# Side-chain choices in a minibinder for a SnoaL-like domain

A tryptophan lay among the strands of this target, a SnoaL-like domain-containing protein from Xylariales, with other nonpolar side chains and some charged ones nearby. The binder was a helical miniprotein of 65 residues.

Target sequence: MAAPQETSSSLAQKKLKTREFYQSYLDACNDQDWDRMQQFYALPHVLVDGEPRTPSQLIERAKSMVAGFADWRLEIWHFAVDGDLIYVHLKLGGTHTAAFHGVEPTGRRVDTTEFALYRLVDGKFVEIWPMLNMEAVMSQIQ

Starting binder sequence: MTEKQREALDFYLKVKKVLEERISELSPDSIDEIRNFAKRAVADKLKIDTLDDAEKTAEELKKQL

Structure prediction before any mutation:
Amino acid sequence: MAAPQETSSSLAQKKLKTREFYQSYLDACNDQDWDRMQQFYALPHVLVDGEPRTPSQLIERAKSMVAGFADWRLEIWHFAVDGDLIYVHLKLGGTHTAAFHGVEPTGRRVDTTEFALYRLVDGKFVEIWPMLNMEAVMSQIQ
Amino acid sequence: MTEKQREALDFYLKVKKVLEERISELSPDSIDEIRNFAKRAVADKLKIDTLDDAEKTAEELKKQL
């Protein structure tokens, strides 16, 4: 076994590879490919703020967003990796084209951000700590 | 404390707790990056101009708990 040596170049490559993996998850979300999206979640559940949620429950939340915003899209704004942890700041947005949380479609554009931590083990998200920004979504459609 | 302030503080504290549990496994540069991530979340949520001011605000809010 060669002695492990992590140079700054090696660490940068590891970060880039993890970022590419996370981008493939966002690609699944943005394509609304629920079968592909659910493959990123650990079985039998993911811990979200310490509470177990099945992949089906996580997909149901994504479906509810796109029900109001059919063009809902996520992109990486800032990205960090530390061991098995992913720290991400996302830009998100869409157009309000159907009823959402009691508000009839307005046609308005929503642009917002979210922060989240993910723990990634063996190619699966096992735990997520999100900071959602639903108040920003709701204020932009009222 | 406003709802936005509570949300920002809660996330800030979650990140710090995760960091504390892993700090012995991390390089100083990684620790700084994660601390800045926590401050950036506060800054973005509360529309604060600098990470230093965001940290000061979060720590003041923490005293209200």

All structures and binding outcomes here came from computation, and none from experiment. Each variant was made from, and compared with, the best design up to that point, called the working design.

## 1. F11H/I34E

F11H/I34E yielded a much looser predicted binder. Binder F11, on helix 1, had rested against target F115, A116, L117, P130 and M131, while binder I34, on helix 2, had met target D82 and Y87. The variant had no reliable docked structure. Histidine made a nonpolar contact more polar and glutamate brought charge near an aspartate, but their effects could not be separated.

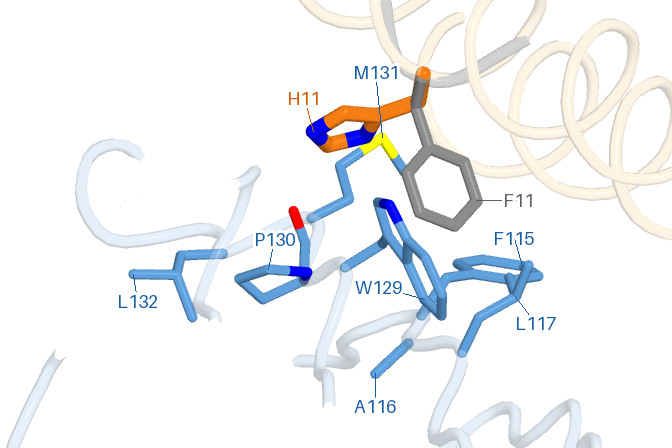
F11H laid onto the earlier pose near target F115, L117 and M131, with the old side chain gray, the new one orange and target residues blue. Only one of the repeated predictions is pictured each time, with dashes for its possible hydrogen bonds; a bond that most other predictions lack is treated as absent in the text.

## 2. F37A

With F37A, the binder was predicted to bind far more loosely. The ring of binder F37 had reached from helix 2 to target Y87, V88, F115 and L117. Alanine probably left that space unfilled, and the complex became uncertain.

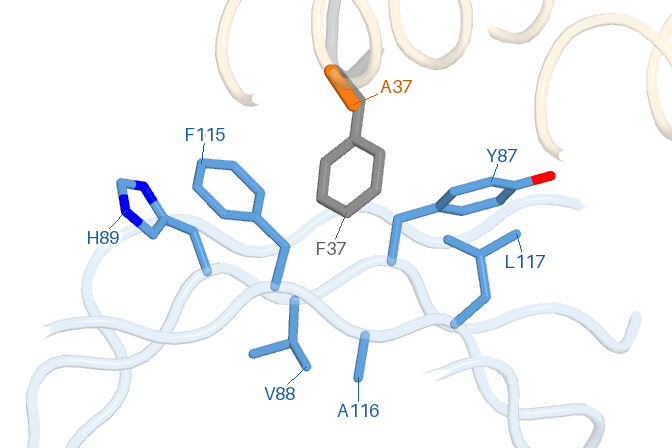
F37A laid onto the earlier pose, with target Y87, V88, F115 and L117.

## 3. V18T

V18T seemed to hurt predicted binding badly. Binder V18, on helix 1, had touched target L117 and W129; the variant could not be placed dependably. Threonine is about valine's size, so its hydroxyl was the likely problem among nonpolar neighbors.

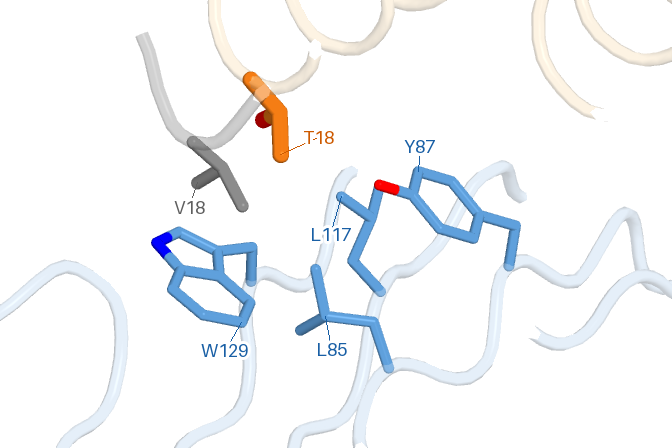
V18T beside target L117 and W129.

## 4. R22P

The binder bearing R22P was expected to stick less well than the working design. Binder R22 had formed a salt bridge with target D84 and leaned on target L85. Proline removed the charge and may have distorted helix 1, though no trustworthy pose was available to show this.

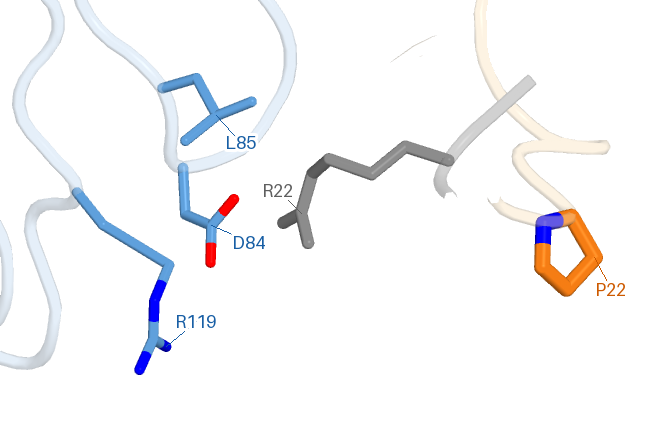
R22P laid onto the earlier pose, with target D84 and L85.

## 5. F37I

F37I was predicted to leave the binder much less able to bind, and its placement was unresolved. Isoleucine kept the position nonpolar, so the patch around target Y87 and F115 apparently required more, perhaps the reach and flat face of a ring.

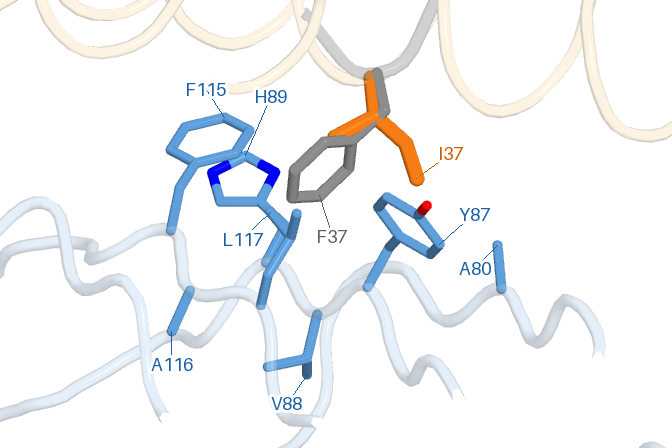
F37I laid onto the earlier pose, with target Y87, F115 and L117.

## 6. E33Q

E33Q gave a far weaker predicted binder, with no credible pose. Binder E33, on helix 2, had paired with target K15 and touched target A80. Glutamine has nearly the same shape without the charge, which suggested that the salt bridge mattered.

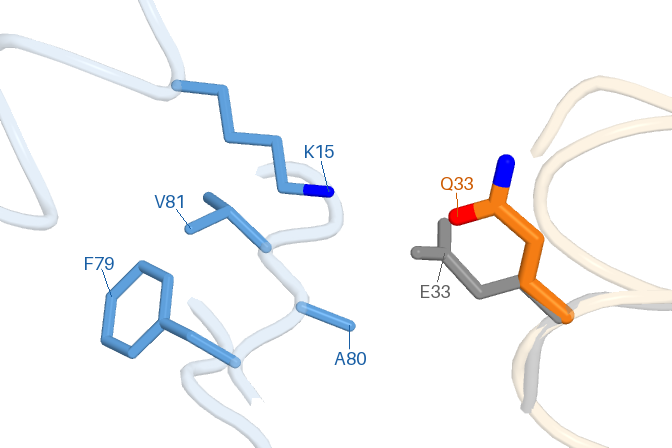
E33Q laid onto the earlier pose, with target K15 and A80.

## 7. L26F/R40E

Once L26F/R40E was introduced, computed binding fell sharply. Binder L26, in the loop, had lain against target D82, and binder R40, on helix 2, against target F115. The variant's docking was unclear, and either the rigid ring or the reversed charge could have been responsible.

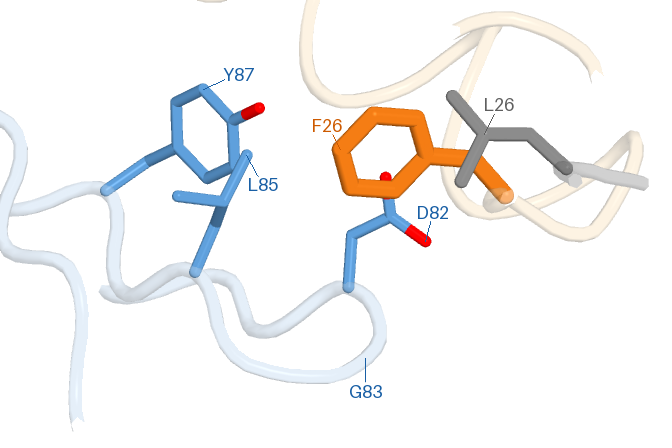
L26F laid onto the earlier pose, with target D82, G83, L85 and Y87.

## 8. V15A

V15A appeared to do great harm to predicted binding. Binder V15 had contacted target L117 from helix 1. Alanine was presumably too short to cover that leucine, and no firm arrangement of the chains emerged.

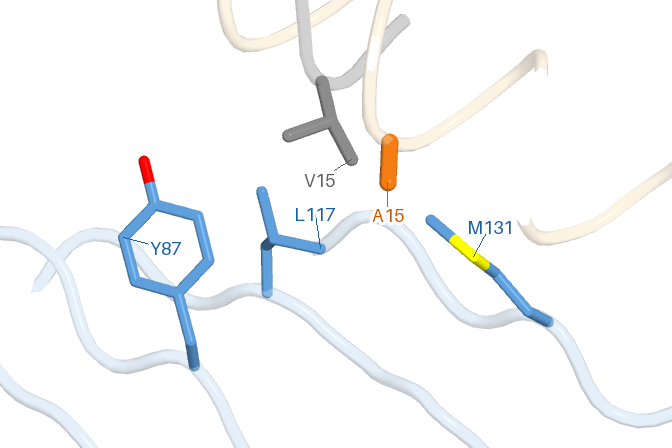
V15A beside target Y87, L117 and M131.

## 9. K14R

The K14R binder was predicted to hold the target less well than the working design. At this helix 1 position, arginine kept lysine's salt bridge with target D49 and added contact with target W129. Binder R40, however, lost touch with target F115. The local contacts did not explain the decline.

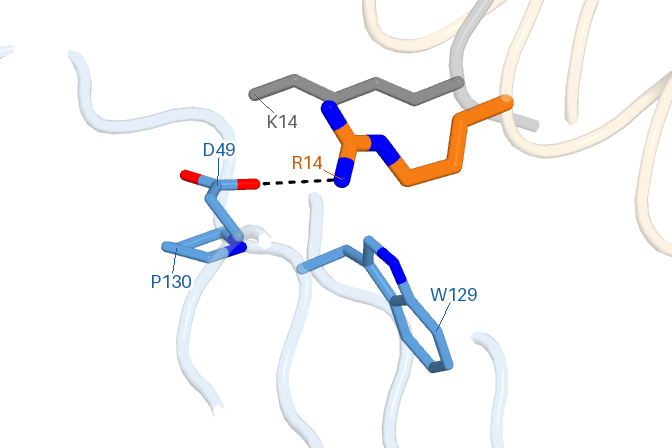
K14R with target D49, W129 and P130.

## 10. R22F

R22F was expected to leave the binder far less able to bind. Phenylalanine might have covered target L85, but it could not replace the salt bridge to target D84, a plausible reason for the loss. Its actual contacts remained uncertain.

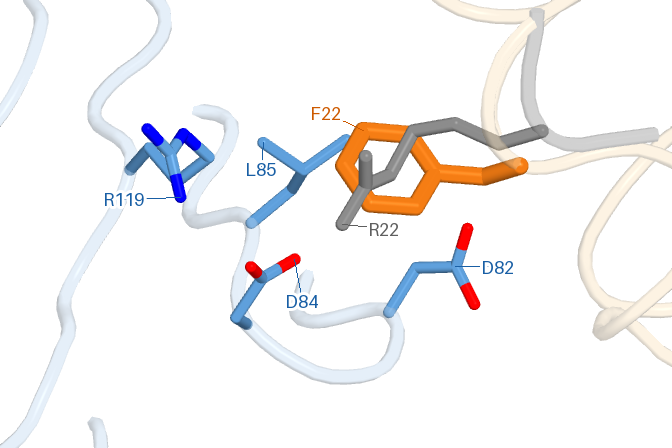
R22F laid onto the earlier pose, with target D82, D84 and L85.

## 11. L26Y/F37E

L26Y/F37E produced a much looser predicted binder that lacked a convincing pose. Tyrosine put a ring in the loop near target D82, and glutamate put charge where binder F37 had met a largely nonpolar patch. The earlier F37 variants made glutamate a suspect, but neither substitution was tested alone.

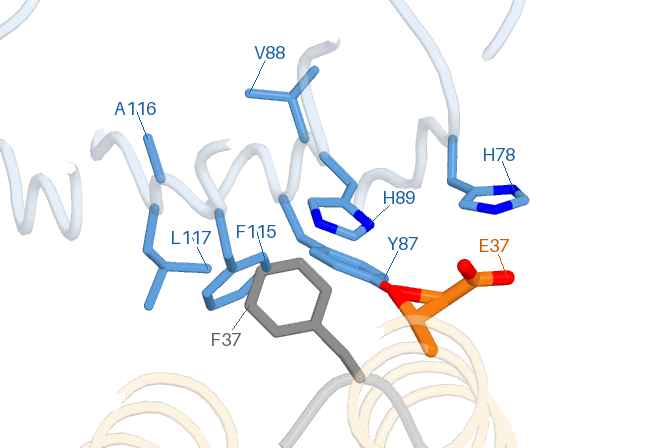
F37E with target Y87, V88, F115 and L117.

## 12. K14R/V18M

With K14R/V18M in place, modelled binding was far weaker, and the binder could not be docked reliably. K14R alone had brought a smaller predicted loss. Methionine may therefore have fitted poorly by target L117 and W129, at least alongside that arginine.

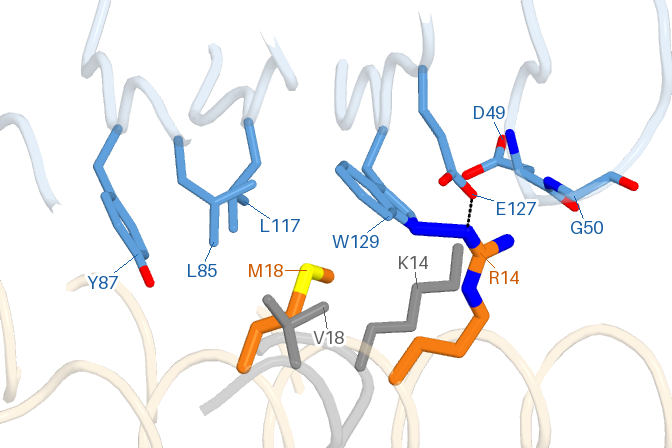
V18M and K14R with target D49, L117 and W129.

## 13. V18L

V18L seemed to help predicted binding. Where valine had touched target L117 and W129, leucine met target L85. The gain came even though binder K14 lost its salt bridge to target D49 and binder K45 its hydrogen bond to target N133. Leucine's longer, branched hydrocarbon may have fitted the surface better, and it also favors helices more than valine does. This variant became the working design.

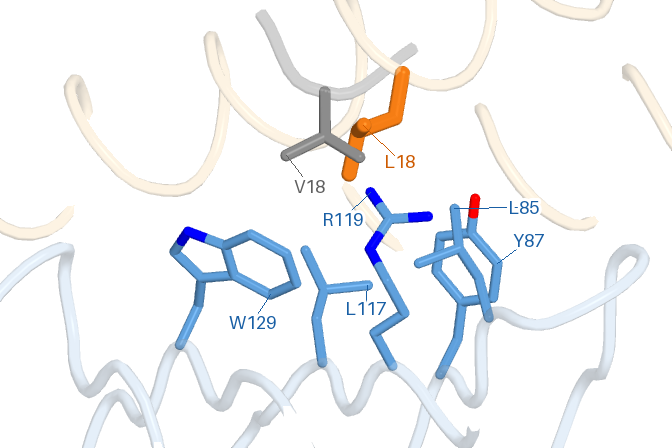
V18L with target L85, L117 and W129.

## 14. A41G

The binder carrying A41G was predicted to stick far less well than the working design, and its pose was doubtful. The methyl group of binder A41 had sat against target F115. Glycine removed it and may also have loosened helix 2.

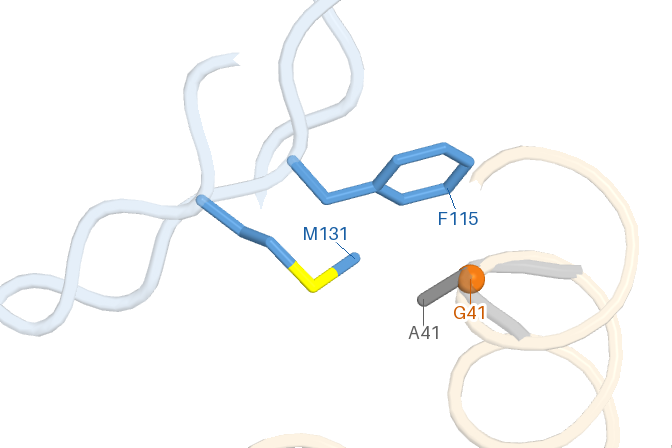
A41G laid onto the earlier pose, with target F115 and M131.

## 15. L26M

L26M was predicted to leave the binder much better able to bind. Methionine lay against target D82, as leucine had. Elsewhere, binder K45 gained a hydrogen bond to the backbone of target L132, and binder R22 lost a packing contact with target D82. A flexible, unbranched side chain may have let the binder settle differently, though the contacts hardly explained so large a gain. L26M was carried forward along with V18L.

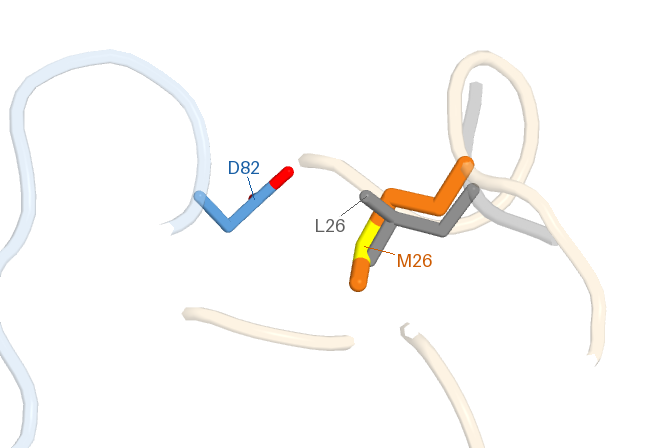
L26M beside target D82.

## 16. R22Q

R22Q yielded a far looser predicted binder. In the working design, binder R22 now formed its salt bridge with target D82. Glutamine only grazed target D82, G83, D84 and L85, and binder K45 lost contact with target M131. As with proline and phenylalanine, losing the positive charge beside these aspartates was a likely cause.

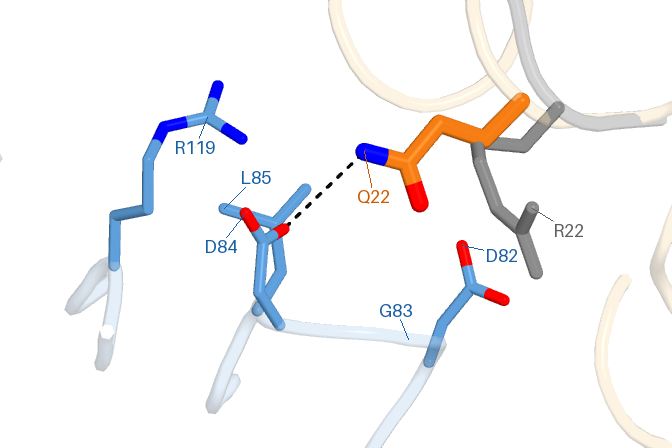
R22Q with target D82, G83, D84 and L85.

## 17. K14Q/K45M

Once K14Q/K45M was introduced, the binder was predicted to bind more tightly. Binder Q14 rested against target W129, as lysine had. On helix 2, binder M45 kept contact with target M131 and reached target N133, giving up the hydrogen bond to the backbone of target L132. Binder E7 also gained contact with target M131, and binder D44 with target T113. Uncharged side chains may have suited these nonpolar neighbors, but neither substitution could be credited alone. Both were kept.

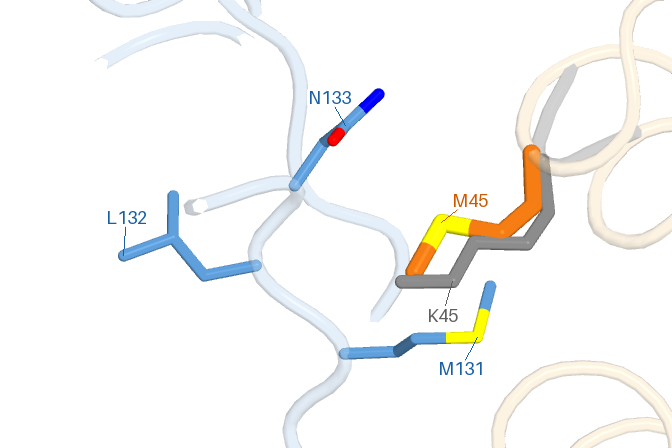
K45M with target M131, L132 and N133.

## What the target wanted

The best design was K14Q/V18L/L26M/K45M. It had a confidently modelled interface and was predicted to bind far better than the starting binder.

Final binder sequence: MTEKQREALDFYLQVKKLLEERISEMSPDSIDEIRNFAKRAVADMLKIDTLDDAEKTAEELKKQL

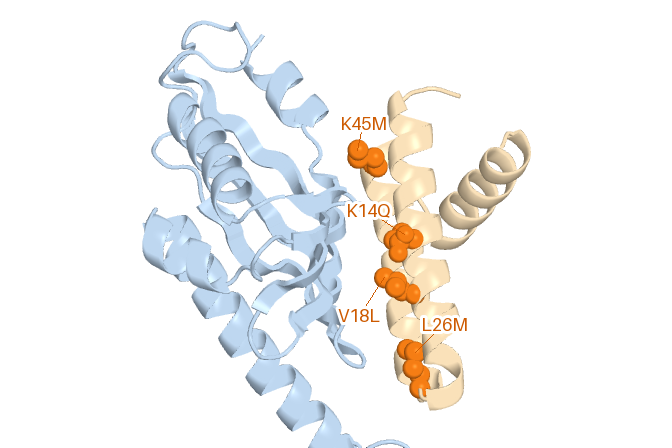
The final complex, with the target pale blue, the binder pale orange and the side chains that differ from the start as orange spheres.

The predictions favored close nonpolar cover of the target's strands. Binder F37 lay over target Y87, V88, F115 and L117, where neither alanine nor isoleucine could replace it. Binder V15 met target Y87 and L117, binder A41 met target F115, and leucine was preferred at binder position 18, beside target L85 and W129. Binder F11 and I34 added to this cover, although they were never changed separately.

Around that core, the predictions favored complementary charges, with binder E33 facing target K15 and binder R22 facing target D82. They also favored methionine at binder position 26 and, as a pair, glutamine at 14 and methionine at 45. The changes they argued against were shrinking the core side chains, making them polar, removing the charge at binder position 22 or 33, and placing arginine at binder position 14.